# Nanobody mutants against an NTF2-related export protein

The target is an NTF2-related export protein from Strongyloididae.

Target sequence: MANEKYISVDEKVCEAATNFSRLFFHSFDGKRGALIQMFTLDNPTFVFNGQPYQGYDSIKQFLHDHPDTDHSINVLDGHQVDFNMGYTDPIHMVCSGRVRSGKCVKPFTSTFLLVKEDGLHRAKAVQMRYLY

Starting nanobody binder, numbered sequentially along the chain: EVQLLESGGGEVQPGGSLRLSCAASGFTFSSTIMSWYRQAPGKQREWVSHIVFDGVTNYAESVKGRFTISRDNAKNTLYLQMSSLRAEDTAVYYCARWSFKGGRAGYVWGQGTLVTVKP

Predicted complex (target, then binder):
Amino acid sequence: MANEKYISVDEKVCEAATNFSRLFFHSFDGKRGALIQMFTLDNPTFVFNGQPYQGYDSIKQFLHDHPDTDHSINVLDGHQVDFNMGYTDPIHMVCSGRVRSGKCVKPFTSTFLLVKEDGLHRAKAVQMRYLY
Amino acid sequence: EVQLLESGGGEVQPGGSLRLSCAASGFTFSSTIMSWYRQAPGKQREWVSHIVFDGVTNYAESVKGRFTISRDNAKNTLYLQMSSLRAEDTAVYYCARWSFKGGRAGYVWGQGTLVTVKP
């Protein structure tokens, strides 16, 4: 109760990372057509199992073609980063857990570069790897 | 065709309230991030608030606690409830929907509705 009125910078980073990851994977698993809106307005990148997808058309096609999934996050970590690129509030986020696709359950890891655009953290770069 | 039509603007005294509406058509409203922006005379258009398709809301610091964004997916309508209005809130308010065109994302804008808070 003592510090409820004021949130530290580290707490704000953790809150942003938590909110982004919850929405990202909820959308990935249950509202995938809307997920593209969580990427930056300009030239985002997605790398899946080493395969890069650059820009909205490429990422949209990848997401459309990707099998149905159910991701469970076990570990989430986020840090404020210092990029000299003019981005507002950049955050590096790392998560891992398990993903169900069909009858298979696999470990996964994912990393994100988040930037803030008009009050919304969006993914500028995502790397995702499913482990066999 | 995508259309966004704002209404509810007007003249108000400091401390007053207004409710803005934005009627939307031509896209799947319930699956789209919707936003309010405003532009005061001689200034750049600035973000005010957005509501994500799962209902999460965010606000510019200058309006937090005074403005409330909401949506009615059954009526395809976005709202902005404004209270404790100040002279600095005087602006044309725009409804905006996320859009993707030519490999780049951005927003489609409505025509705007004028809010004037008397000094």

Every structure and every effect on binding described here comes from computation, not experiment.

1. In the binder's CDR2 loop, F53 rests against target L23, K31, A34 and Q37. Is there any binding benefit from F53M? None: it is a large predicted liability. The mutant cannot be placed reliably on the target, which suggests that flexible methionine is a poor substitute for a broad, rigid ring. The starting sequence remains the working design.

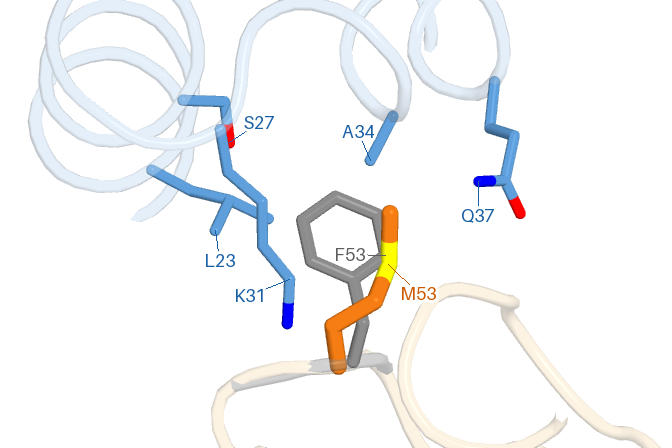
F53M overlaid on the earlier pose, with the old side chain gray, the new one orange, and target L23, K31, A34 and Q37 blue. These views use one predicted model apiece and draw its polar contacts as dashes; only those that persist from model to model count as bonds in the text.

2. Binder S31, in CDR1, makes a backbone hydrogen bond to target Q37. Do you think S31D leaves the target bound more firmly? Yes, more firmly in the prediction, and S31D joins the working design. Aspartate keeps that bond and adds a salt bridge to target K31, so a negative charge near this lysine probably helps.

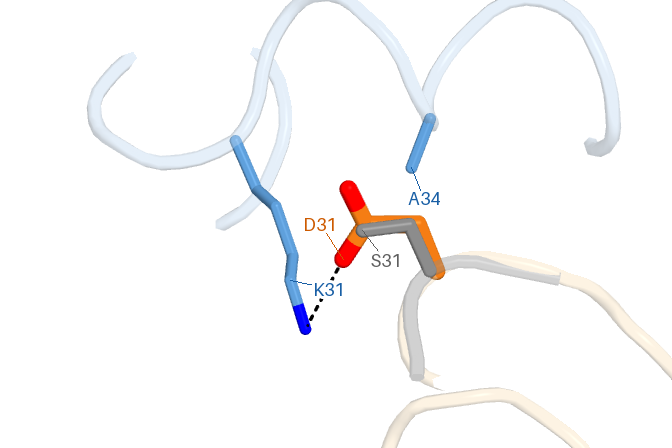
S31D beside target K31 and A34.

3. Binder F53 now lies against target A34 and Q37. Does F53T make the binder stickier? No, it is predicted to be far less sticky, and no dependable binding arrangement emerges. Both threonine and methionine fall short here, so the flat aromatic face seems to matter.

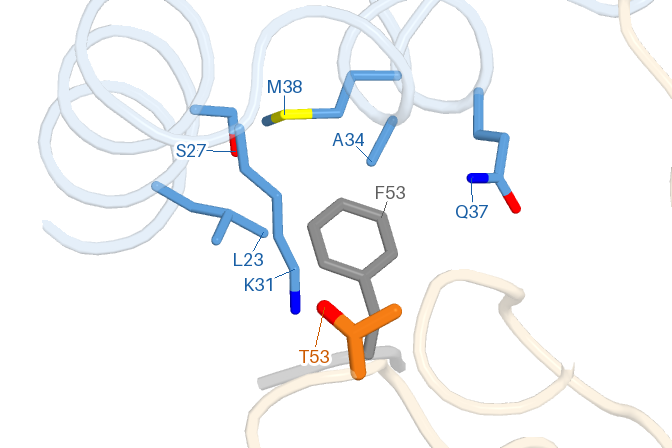
F53T overlaid on the earlier pose, near target L23, K31, A34 and Q37.

4. Binder D31 has its salt bridge to target K31 and its backbone bond to target Q37. Does the D31G mutant hold on as well as before? No, its computed hold is much weaker, and its placement is uncertain. Glycine removes the charge, but serine had none either, so extra flexibility in the loop may add to the cost.

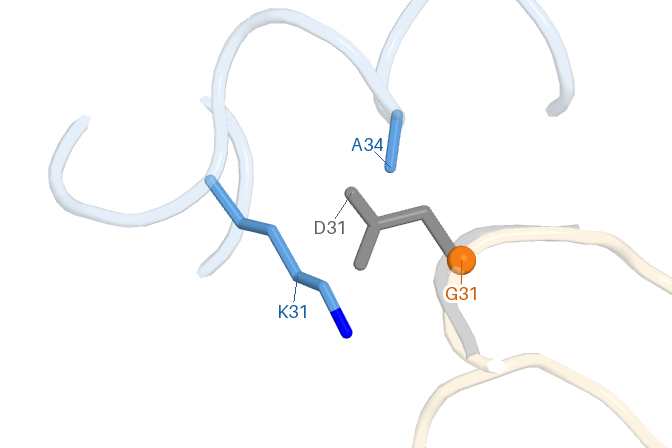
D31G beside target K31 and A34.

5. In the binder's CDR3, W98 contacts target I36, Q37 and Y56. Should we expect W98Y to bind worse than the working design? Yes, far worse by prediction, with no trustworthy model of the complex. Tyrosine may fit this space poorly or put its hydroxyl somewhere unsuitable, though there are no contacts to confirm either idea.

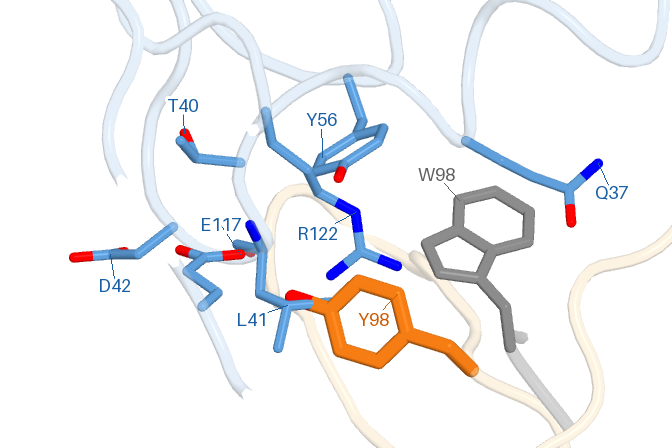
W98Y overlaid on the earlier pose, near target Q37, L41, Y56 and R122.

6. Binder W98 therefore still sits against target I36, Q37 and Y56. Any binding benefit from W98L? Yes, a predicted benefit, and the mutation is carried forward. Leucine meets target L41 instead, while binder F100 gains contact with target I36. A compact, nonpolar side chain may let the loop settle better than either aromatic residue does.

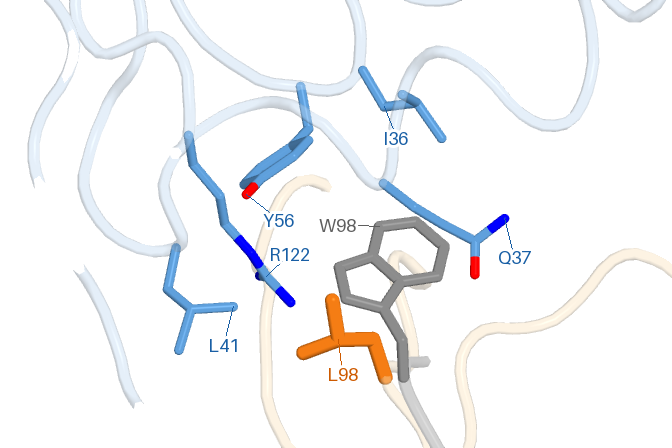
W98L among target I36, Q37, L41 and Y56.

7. Binder Y107, in CDR3, only grazes target L41, D118 and R122. Would you expect Y107G to leave the target more firmly bound? No, the modelled binding is far less firm, and the binder finds no convincing position. Such light contacts do not explain the loss; perhaps glycine leaves the loop too loose.

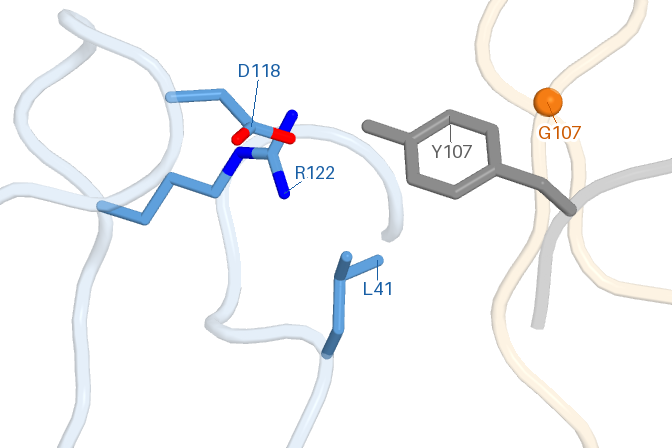
Y107G beside target L41, D118 and R122.

8. Binder G103, also in CDR3, lies just within reach of target Y56 and D57. Does G103V make the binder stickier? No, much less sticky in the calculation, which gives no reliable complex. The loop may need a backbone bend that glycine allows, or may lack room for a branched side chain.

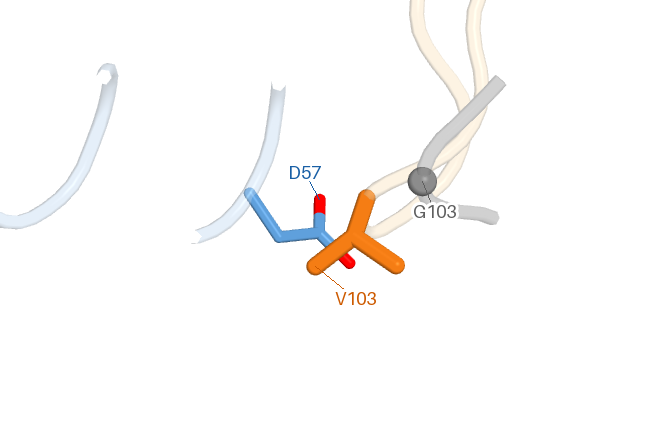
G103V overlaid on the earlier pose, near target D57.

9. Binder V52, in CDR2, brushes target L23 and L120. Does the V52T mutant keep as good a hold? No, it is predicted to hold less well. Threonine contacts target L23, and binder W47 gains a hydrogen bond to the backbone of target D118, so the contacts do not account for the decline. A hydroxyl may be unwelcome beside these leucines.

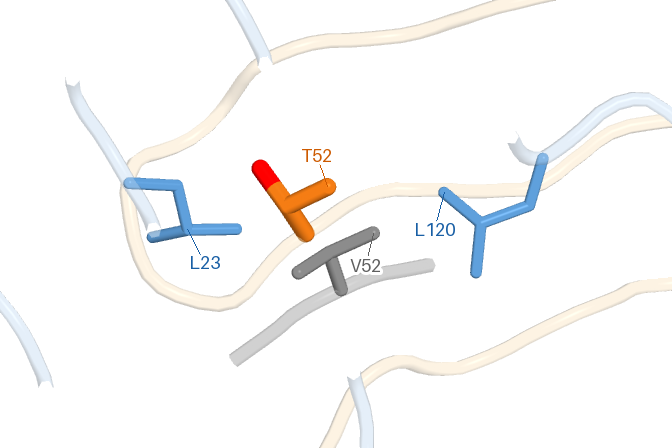
V52T beside target L23 and L120.

10. Binder Y107 still skims target L41, D118 and R122. Should Y107W bind worse than the working design? Yes, it is expected to bind far worse, and how it would sit is unclear. The larger ring may crowd its surroundings, so added bulk appears no more acceptable than removing the side chain.

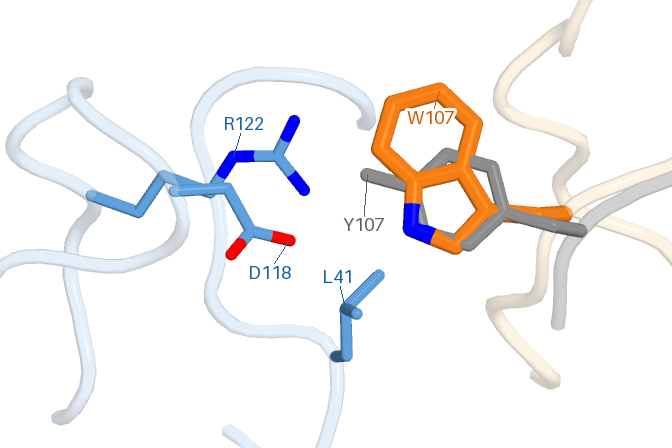
Y107W overlaid on the earlier pose, near target L41, D118 and R122.

11. Binder F100, in CDR3, covers I36, Q37 and Y56 on the target's helices. Is anything gained from F100R? No, it is a predicted liability. Of those partners, arginine keeps only Y56. Binder D31 and I33 lose their backbone bonds to target Q37, and binder A105 loses target Y56. Binder S30 gains a backbone bond to target K31 and binder D31 reaches target A34, apparently without compensating. This largely nonpolar patch probably suits a ring better than a charge.

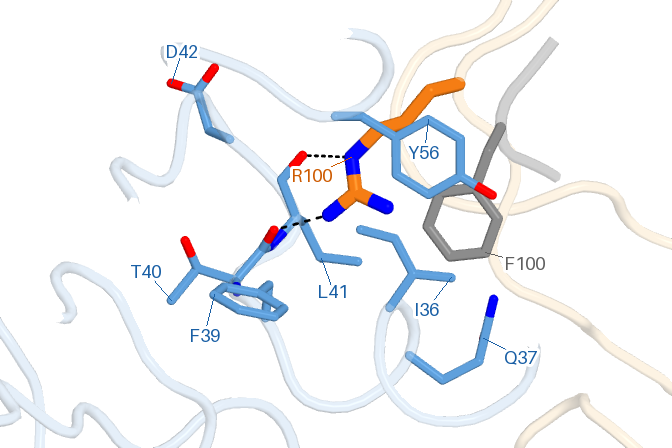
F100R among target I36, Q37, L41 and Y56.

12. Binder H50, in CDR2, hydrogen-bonds to the backbone of target D118 and touches target G119 and L120. What is your guess: does H50N leave the target more firmly bound? Yes, far more firmly by prediction, and it enters the working design. Asparagine keeps the hydrogen bond and the L120 contact but gives up G119. The contacts alone do not explain the gain; a smaller group may make the same bond with less crowding.

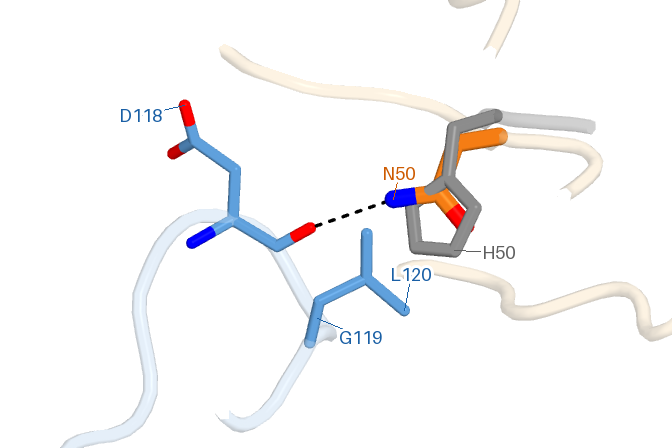
H50N beside target D118, G119 and L120.

13. Binder A105, in CDR3, nestles against target L41 and Y56. Does A105F make the binder stickier? No, it is computed to be far less sticky. Phenylalanine touches the same residues, so the partners give no explanation, but the ring may be too large for a space that suits a methyl group.

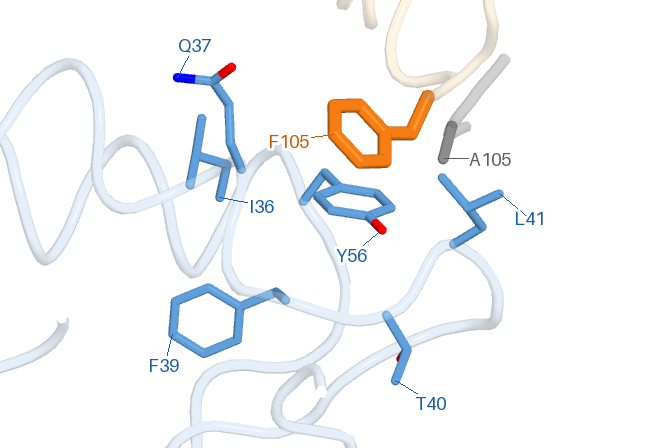
A105F among target I36, Q37, L41 and Y56.

14. With binder A105 still against target L41 and Y56, does the A105L mutant hold on as well as before? No, its predicted grip is much poorer. Leucine also keeps both partners. As with phenylalanine, limited room is the likely reason, since both side chains are suitably nonpolar.

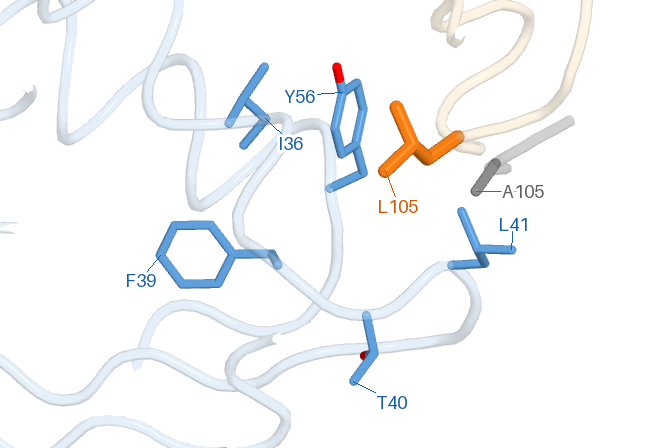
A105L among target I36, L41 and Y56.

15. Binder T32, in CDR1, makes only glancing contact with target Q37. Should T32F bind worse than the working design? No, about the same in the prediction, and T32 stays. The ring leans on Q37, and binder S30 gains a backbone bond to target K31. Added contacts need not make a better design.

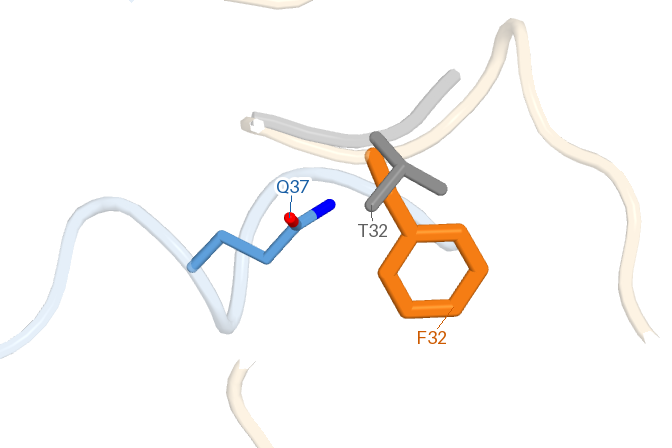
T32F beside target Q37.

16. In the current working design, binder Y107 rests on target L41 and hydrogen-bonds to target D118. Any benefit from Y107K? No predicted benefit and no harm, so Y107 stays. Lysine forms a salt bridge with D118, which may offset the lost L41 contact. Glycine could not reach that partner and tryptophan may be too bulky, although both were tried before H50N.

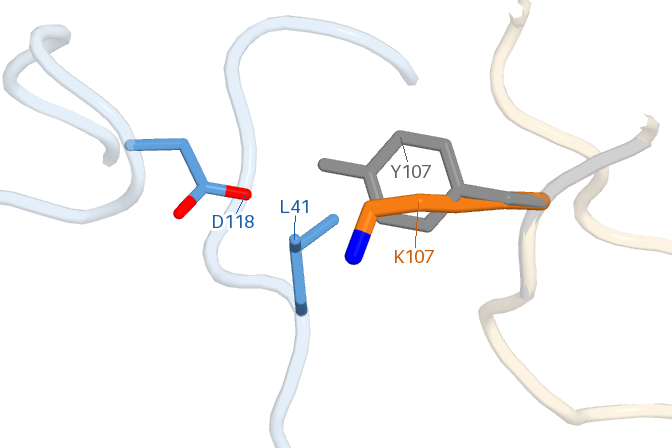
Y107K beside target L41 and D118.

17. Binder D31 lies against target K31, forms a salt bridge with it and has a backbone bond to target Q37. Would you say D31E leaves the target bound more firmly? No, about as firmly in the model, and D31 is retained. Glutamate keeps only the backbone bond. That particular salt bridge thus seems dispensable, and a nearby negative charge may be enough.

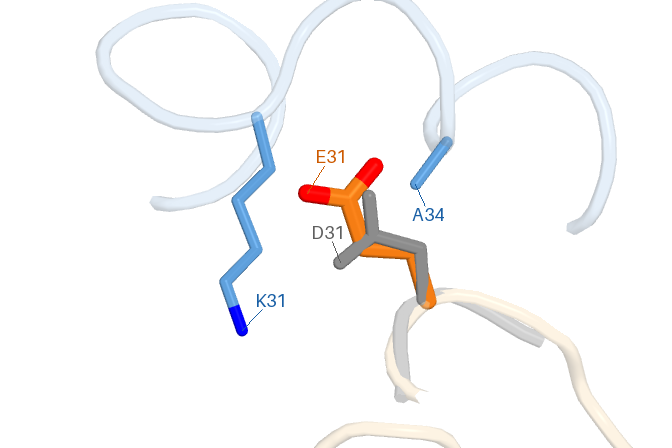
D31E beside target K31 and A34.

18. Binder F100 still spans target I36, Q37 and Y56. Does F100N make the binder stickier? No, it is predicted to be less sticky. Asparagine keeps Y56 and hydrogen-bonds to target D57, but loses I36 and Q37. As with arginine, a polar side chain seems unable to replace the ring's coverage.

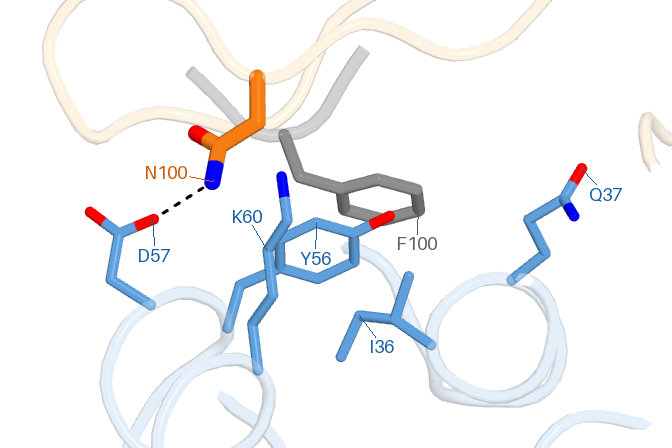
F100N among target I36, Q37, Y56 and D57.

The best design overall carries S31D, W98L and H50N. It is predicted to bind far better than the start, and its interface is modelled with confidence.

Final sequence: EVQLLESGGGEVQPGGSLRLSCAASGFTFSDTIMSWYRQAPGKQREWVSNIVFDGVTNYAESVKGRFTISRDNAKNTLYLQMSSLRAEDTAVYYCARLSFKGGRAGYVWGQGTLVTVKP

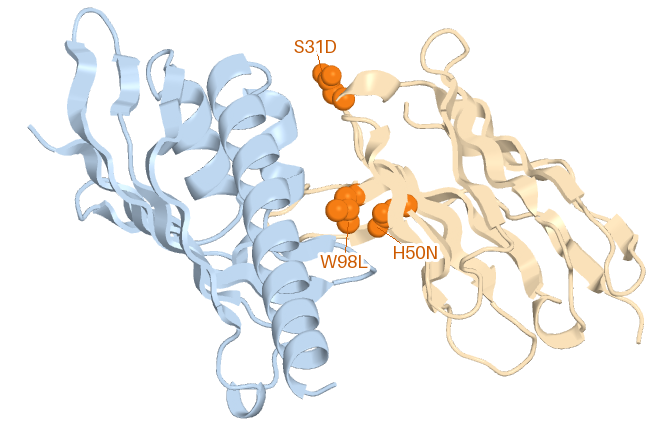
The final complex, with the target pale blue, the binder pale orange and side chains that differ from the start as orange spheres.

Against the target's helices, the predictions favor aromatic rings: binder F53 on target L23, K31 and A34, and binder F100 on target I36, Q37 and Y56. They favor an acidic residue at binder position 31, near target K31, with backbone bonds from binder positions 31 and 33 to target Q37. Around target L41, they prefer compact nonpolar groups, namely binder L98 and A105.

At the target's D118 loop, they favor a small hydrogen-bonding asparagine at binder position 50, and tyrosine or lysine at 107. Binder framework residues Y37 and W47 also meet this loop, though neither was varied.

In the binder, the predictions argue against extra bulk at 103 and 105, glycine at 31 or 107, tryptophan at 107, tyrosine at 98, methionine or threonine at 53, and polar replacements for V52 or F100.